The starting design is a 70-residue helical minibinder set against general odorant-binding protein 83a-like from Microplitis. Structures and outcomes here are all computed by a model, with nothing measured in a lab.

Target: MMCNIYTIAFATFFIMSINFFHTEGLLKIEQVENMMKPMGKSCAAKTGLTPELQEAHKNRDFVDDEKLKCYIYCICKMTKMLDKDNNVNLDSVRKQLRAVLPEDLAEKSIKAHEECTAKVTTKESCELAYQYAICFHGIVPDLYFFP

Starting binder: GEDDEEELIRLIVEAIRKLSSEGDSEETRSERKELKLLIIWADFVLNNDDDDREEAIEILIEMAEKFLEQ

Modelled complex:
């Protein structure tokens, strides 16, 4: 009896904590982009991304340059979107998106990820990430968060 | 290394303690969602054994430090 009461109270507290994050606590695109800035800084340094390519990418101009392609790949690896074999980890993607976006935007983004996973057939690291980013941005440009 | 893993965990625990001591406002709700994403990323990185693991941990440490500074 008492254990059931504490179990119910704990479950209620956990549920209220989840709802507490849902009321007005939407992460905006800008907030997610800002959180990713350290990752963007590290990947830009690793790949030699130039200021010109960085500015083009910020404007979503996907310049056909190996440095940009490898920059996008670096971010894909750091976010665990790609596993060690360059397969898209859709379970990782779904878990991350459902944690931070409202349900309708998360499912829209997940559908675009599923479509691009099916469409992009190359397994070459940087080229894969590049084609995937173009595909994803083409479907849901407002949900492309890479810095 | 193991020192970086311990540092990341320490920073996450500190972030949880900080947010647990704050009241309920629109700003603190947004901060809790940021922390939730950080925890999810940390969980994936710490439980996956791939060749970029150590670099990912260093990035997460920087993210956690920035979170605590705001």
């Amino acid at each position: 009896m008492m254990c059931n009461i504490y179990t119910i109270a704990f479950a209620t507290f956990f549920i209220m904590s989840i709802n507490f994050f849902h009321t007005e606590g939407l992460l905006k695109i800008e907030q997610v982009e800002n959180m990713m800035k350290p990752m963007g800084k590290s990947c830009a340094a690793k790949t030699g991304l130039t200021p010109e390519l960085q500015e083009a990418h910020k404007n979503r101009d996907f310049v056909d340059d190996e440095k940009l392609k490898c920059y996008i790949y670096c971010i894909c690896k750091m976010t665990k979107m790609l596993d060690k074999d360059n397969n898209v980890n859709l379970d990782s993607v779904r878990k991350q998106l459902r944690a931070v976006l409202p349900e309708d935007l998360a499912e829209k983004s997940i559908k675009a990820h599923e479509e691009c996973t099916a469409k992009v057939t190359t397994k070459e690291s940087c080229e894969l990430a590049y084609q995937y980013a173009i595909c994803f941005h083409g479907i849901v440009p407002d949900l492309y968060f890479f810095p | 290394g193991e020192d970086d893993e311990e540092e990341l965990i320490r920073l996450i625990v500190e972030a949880i303690r900080k947010l647990s001591s704050e009241g309920d406002s629109e700003e603190t709700r947004s901060e809790r969602k940021e922390l939730k994403l950080l925890i999810i990323w940390a969980d994936f990185v710490l439980n996956n054994d791939d060749d970029d693991r150590e670099e990912a941990i260093e990035i997460l440490i920087e993210m956690a430090e920035k979170f605590l500074e705001q």

The binder's second helix lays L37, W41 and F44 against the target, and its third rests I59 and M63 around target M39. Between them, an acidic loop faces target K80. Each design alters the reference, the best binder so far. Residues are the binder's unless marked as the target's.

## Design 1: position 37

L37G removes a leucine that packs on target M35 and V100. Predicted engagement of the target wanes, and the reference stays. The model cannot place this variant reliably. Glycine probably leaves a hydrophobic patch uncovered and also loosens the helix.

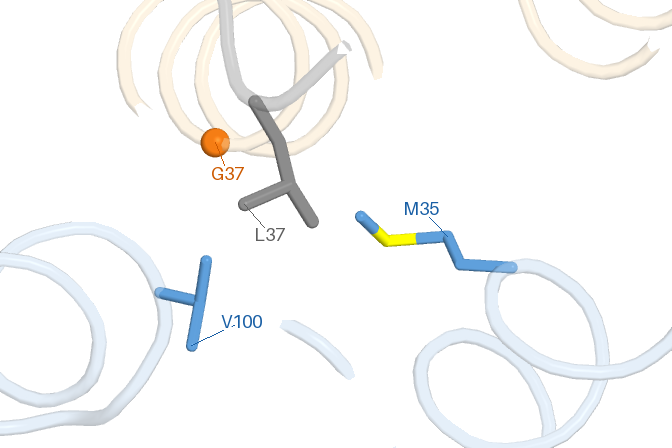
L37G beside target M35 and V100, with the old side chain gray, the new one orange and target residues blue. Only one of the repeated predictions is pictured each time, with dashes for its possible hydrogen bonds; the text follows the consensus of the predictions, so the two can differ.

## Design 2: positions 32, 34 and 50

In R32Q+E34W+D50E, the outgoing R32 touches target F20, E34 touches target M35, and D50 forms a salt bridge with target K80. The variant seems, in the model, to bind less strongly, and is dropped. Its placement is uncertain. Tryptophan may crowd the interface, but no single swap can be blamed.

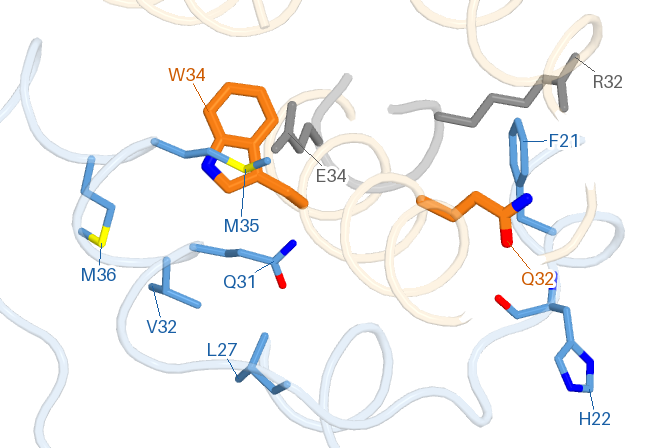
E34W and R32Q near target F21, L27 and M35.

## Design 3: positions 24, 44 and 63

D24M+F44W+M63S replaces D24, which has no lasting contact, F44, which lies on target K80, S92 and K95, and M63, which covers target P38 and M39. The interface is predicted to bind far worse, so the reference stands. No dependable pose emerges. Enlarging one hydrophobic contact while stripping another may unsettle both helices.

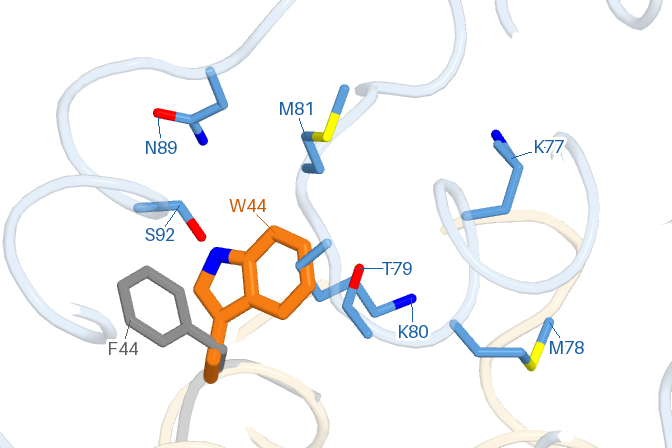
F44W, overlaid on the earlier pose, near target T79, K80 and S92.

## Design 4: position 29

R29N shortens an arginine that grazes target T23, E24 and G25. Modelled engagement persists about unchanged, and the swap is not kept. Asparagine merely brushes target T23, suggesting that this edge position contributes little.

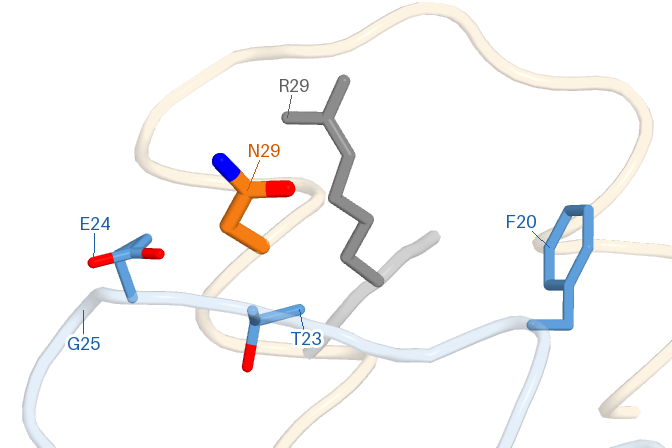
R29N near target T23, E24 and G25.

## Design 5: positions 33 and 66

K33A+K66M replaces two lysines. K33 hydrogen-bonds to the backbone of target G25 and packs on target G25 and L27, while K66 hardly reaches target P38. This variant is expected to bind more strongly and becomes the reference.

The binder shifts. A33 keeps the contact with target L27, M66 settles on target P38, and W41 gains target M39, though V45 loses target K80. Nonpolar side chains plausibly suit these leucine and proline surfaces better than charged ones, but the two swaps cannot be separated.

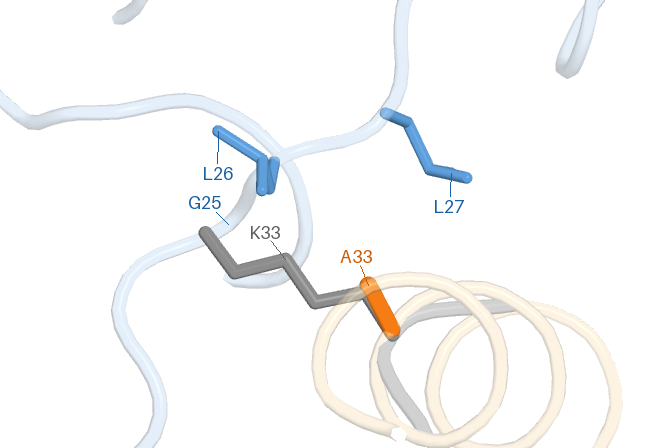
K33A near target G25, L26 and L27, with the old binder overlaid on the new pose.

## Design 6: positions 38 and 44

L38K+F44K puts lysines in place of L38, which skims target M35, and F44, now on target K80, S92 and Q96. Predicted binding is worse, and the variant is set aside. It has no trustworthy pose. Added positive charge near target K80, and the loss of two hydrophobic side chains, are likely costs.

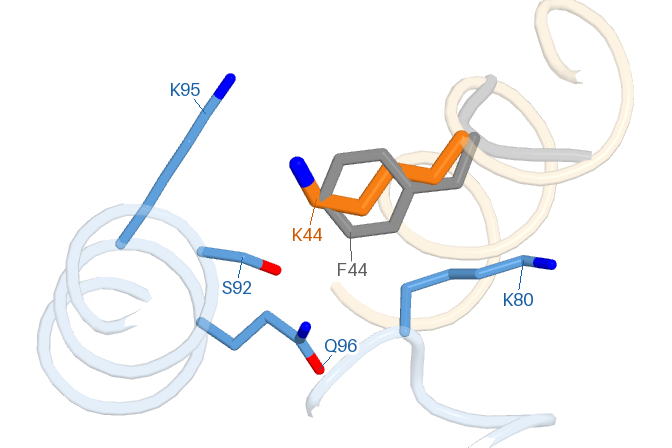
F44K among target K80, S92, K95 and Q96.

## Design 7: position 32

R32K exchanges an arginine that now only brushes target T23. Computed engagement holds about steady, so the reference is unchanged. K32 packs on target F21 and I39 gains target F14, while R29 loses target L26. The swap preserves the charge, and these peripheral changes appear to matter little.

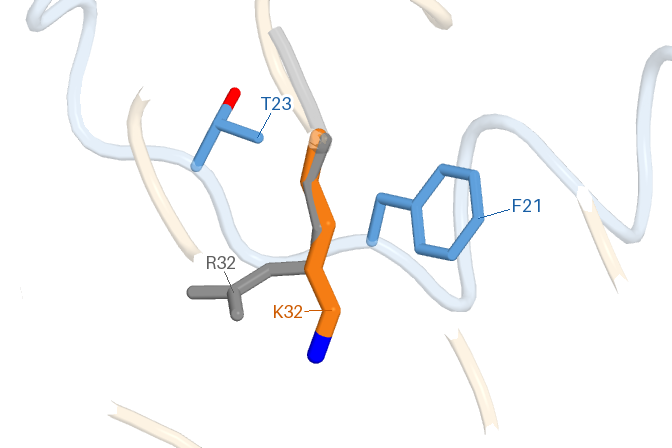
R32K beside target F21 and T23.

## Design 8: positions 16, 39 and 41

In I16T+I39T+W41I, the old I16 rests on target F14 and I39 grazes target I18. W41 packs on target M36 and M39 and hydrogen-bonds to target Q96. The variant is predicted to bind far more strongly, and all three swaps enter the reference.

The pose moves again. I41 packs on target T79 and Q96, T39 meets target I18, and T16 makes only glancing contacts. V45 regains target K80 and D52 regains target M78. A compact side chain at 41 may let the helix seat better, outweighing the lost hydrogen bond, although the threonines could share the credit.

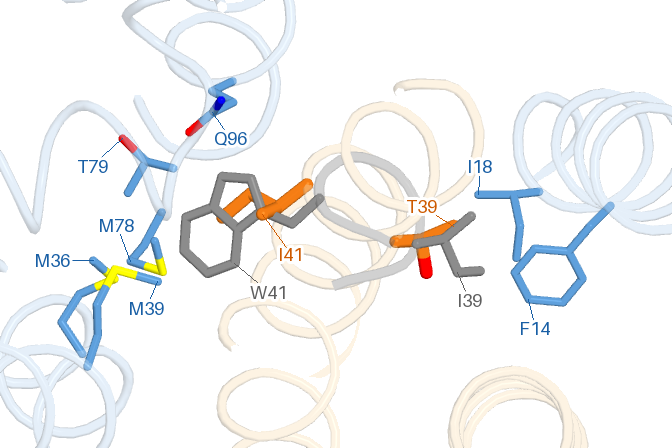
W41I and I39T with target I18, M36, M39, T79 and Q96.

## Design 9: positions 9 and 44

I9L+F44K changes I9, which touches target F10, and F44, which spans target K80, D91, S92 and K95. The modelled interface binds far worse, and neither swap is kept. L9 meets target A11 and I15. K44 retains only target K80, and I41 loses target T79 and Q96. As in design 6, lysine probably cannot replace a flat ring lying on the nonpolar stems of target lysines.

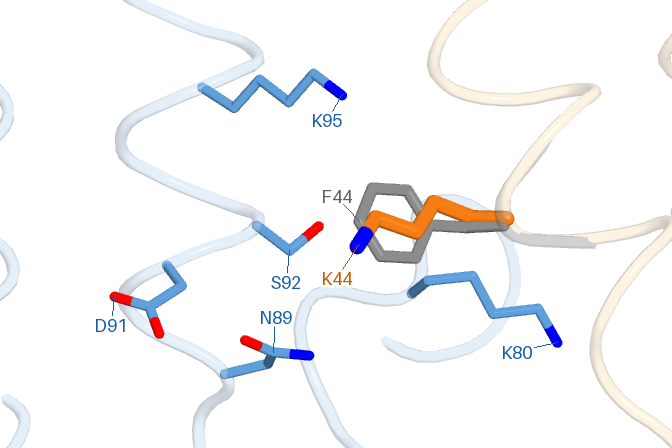
F44K near target K80, D91, S92 and K95.

## Design 10: positions 37 and 47

L37Q+N47L replaces L37, packed on target M35, Q96 and V100, and N47, which scarcely touches target I8. Predicted engagement falls sharply, and the reference stays. Q37 still reaches target M35 and V100, while L47 remains marginal. Together with L37G, this suggests that the patch needs a hydrophobic partner, since burying an amide costs it hydrogen bonds to water.

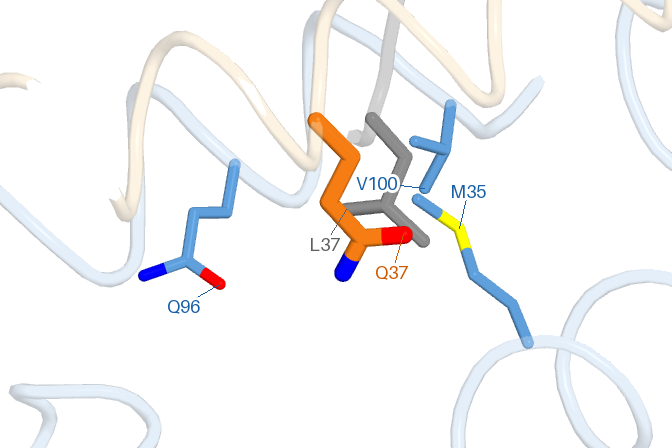
L37Q against target M35, Q96 and V100.

## Design 11: positions 50 and 62

D50N+E62Q neutralizes two acids. D50 pairs with target K80 and touches target K84, and E62 lies on target P38. The variant is expected to bind far less strongly and is discarded. N50 offers target K80 a hydrogen bond in place of the salt bridge, and Q62 nearly loses target P38. Losing negative charge against a lysine-rich face is the likely cause, from either swap or both.

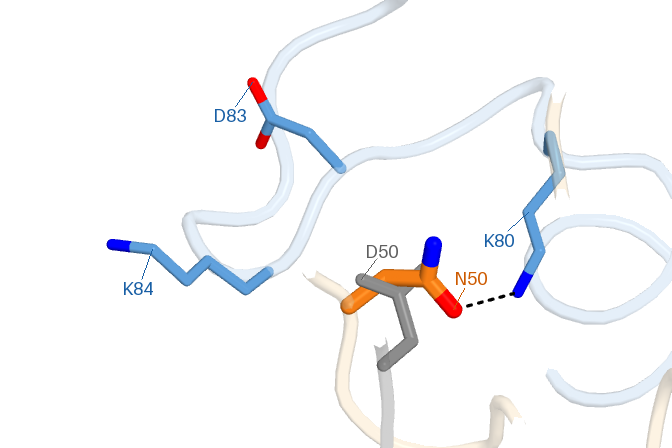
D50N near target K80, D83 and K84.

## Design 12: position 36

K36E reverses the charge of a residue that packs on target A99. The computed interface binds better, making this the new reference. E36 keeps that contact and adds a hydrogen bond to target T23. The gain belongs to this one swap, and probably reflects the new bond and a better match to the target's nearby positive charge.

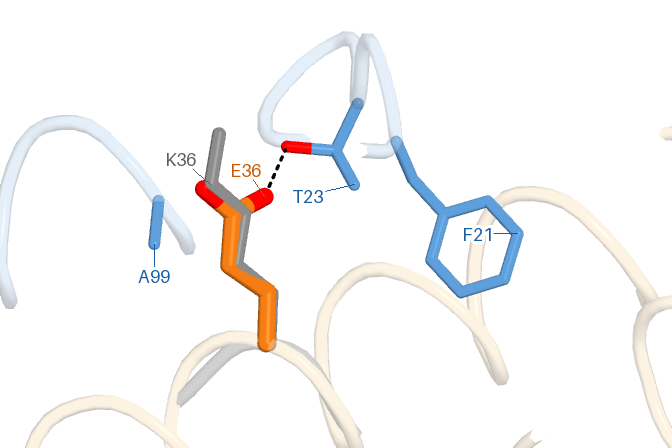
K36E with target F21, T23 and A99.

## Design 13: positions 55 and 59

E55D+I59A shortens two side chains. E55 touches target M78 and forms a salt bridge with target K46, while I59 packs on target M39, S42 and M78. Predicted engagement intensifies, and both swaps are carried forward.

D55 keeps the salt bridge, and A59 sits on target P38 and M39. L60 and M63 gain target M39, and E62 pairs with target K41, though D52 loses target K77 and M78. Less bulk apparently lets the third helix nestle closer.

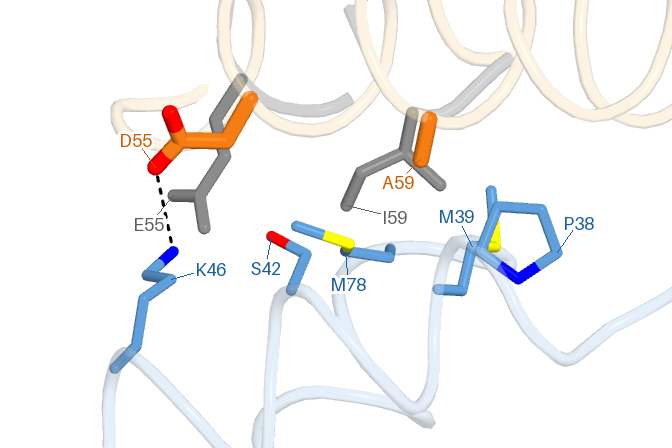
E55D and I59A facing target P38, M39, S42, K46 and M78.

## Design 14: positions 30, 32 and 37

In S30K+R32K+L37F, S30 skims target L27 and Q31, R32 has no stable contact, and L37 covers target M35, Q96 and V100. The variant seems to bind about as strongly in the model, and is not adopted. K30 packs on target L27, and K32 stays peripheral. F37 adds target V32 and M36, while M63 loses target M35. The patch appears to accept a larger hydrophobe with no clear benefit.

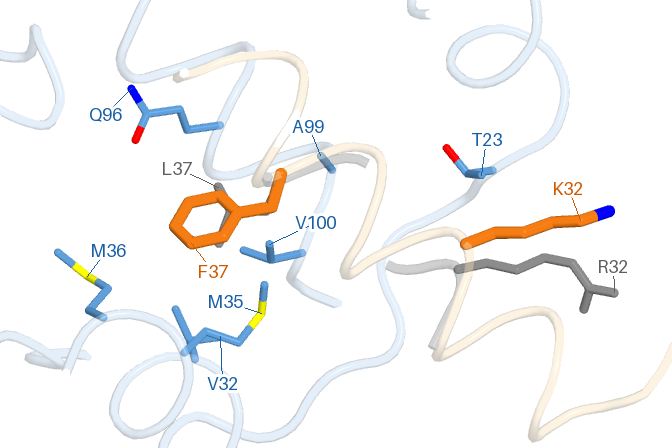
L37F and R32K with target T23, V32, M35, M36 and V100.

## Design 15: positions 43 and 66

D43Y+M66G replaces D43, which makes no regular contact, and M66, which rests on target P38. The interface is predicted to bind about the same, so the reference remains. Y43 packs on target T12 and M16, while G66 loses contact. Either the effects cancel or neither position matters much.

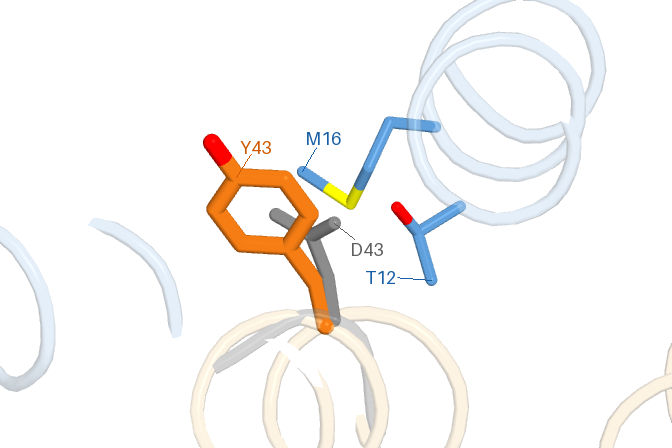
D43Y beside target T12 and M16.

## Design 16: positions 41 and 63

I41H+M63V alters I41, now on target M36 and Q96, and M63, on target M35, P38 and M39. Modelled engagement wanes steeply, and the variant is dropped. The model finds no convincing arrangement. A polar ring may fit poorly beside the target's methionines, and valine may lack the reach of M63.

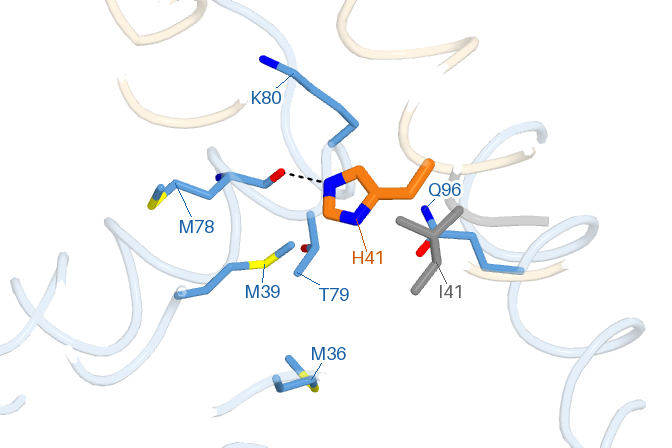
I41H among target M36, M39, T79 and Q96.

## Design 17: positions 6, 32 and 41

E6D+R32L+I41F changes E6 and R32, neither in steady contact, and I41, which packs on target M36 and Q96. Predicted binding is far weaker than for the reference, which is retained.

D6 stays clear and L32 grazes target T23. F41 meets target M39, T79 and Q96, but the binder shifts, pulling L37 off target Q96 and I40 off target K95 and Q96. The ring may prop the helix away, as tryptophan perhaps did.

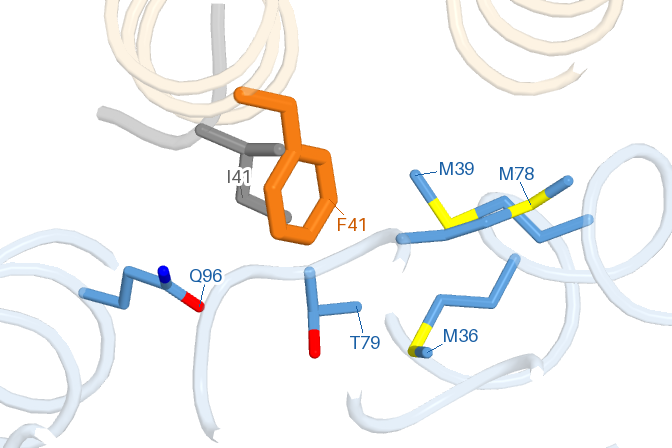
I41F among target M36, M39, T79 and Q96.

## The final binder

The best overall is design 13, carrying I16T+K33A+K36E+I39T+W41I+E55D+I59A+K66M. It is predicted to bind far better than the start, with a confidently modelled interface.

Final binder: GEDDEEELIRLIVEATRKLSSEGDSEETRSERAELELLTIIADFVLNNDDDDREDAIEALIEMAEMFLEQ

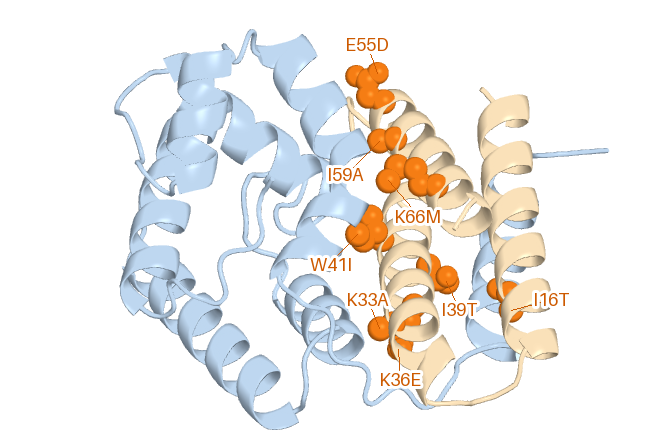
The final complex, with the target pale blue, the binder pale orange and side chains that differ from the start as orange spheres.

## What the target wants

The predictions favor a hydrophobic center: leucine or phenylalanine at 37 over target M35 and V100, compact isoleucine at 41 by target M36 and Q96, and phenylalanine at 44 between target K80 and K95. On the third helix they favor small A59 and long M63 over target P38 and M39.

Around this center they favor acids: D50, D51 and D52 toward target K77 and K80, D55 toward target K46, E62 toward target K41, and E36 bonding to target T23. Position 29 seems tolerant, and 32 accepts lysine.

The modelled results argue against glycine or glutamine at 37, rings at 41, lysine or tryptophan at 44, short side chains at 63, and neutralizing D50 and E62 together. Apart from L37G, these warnings come from combined swaps and remain inferences.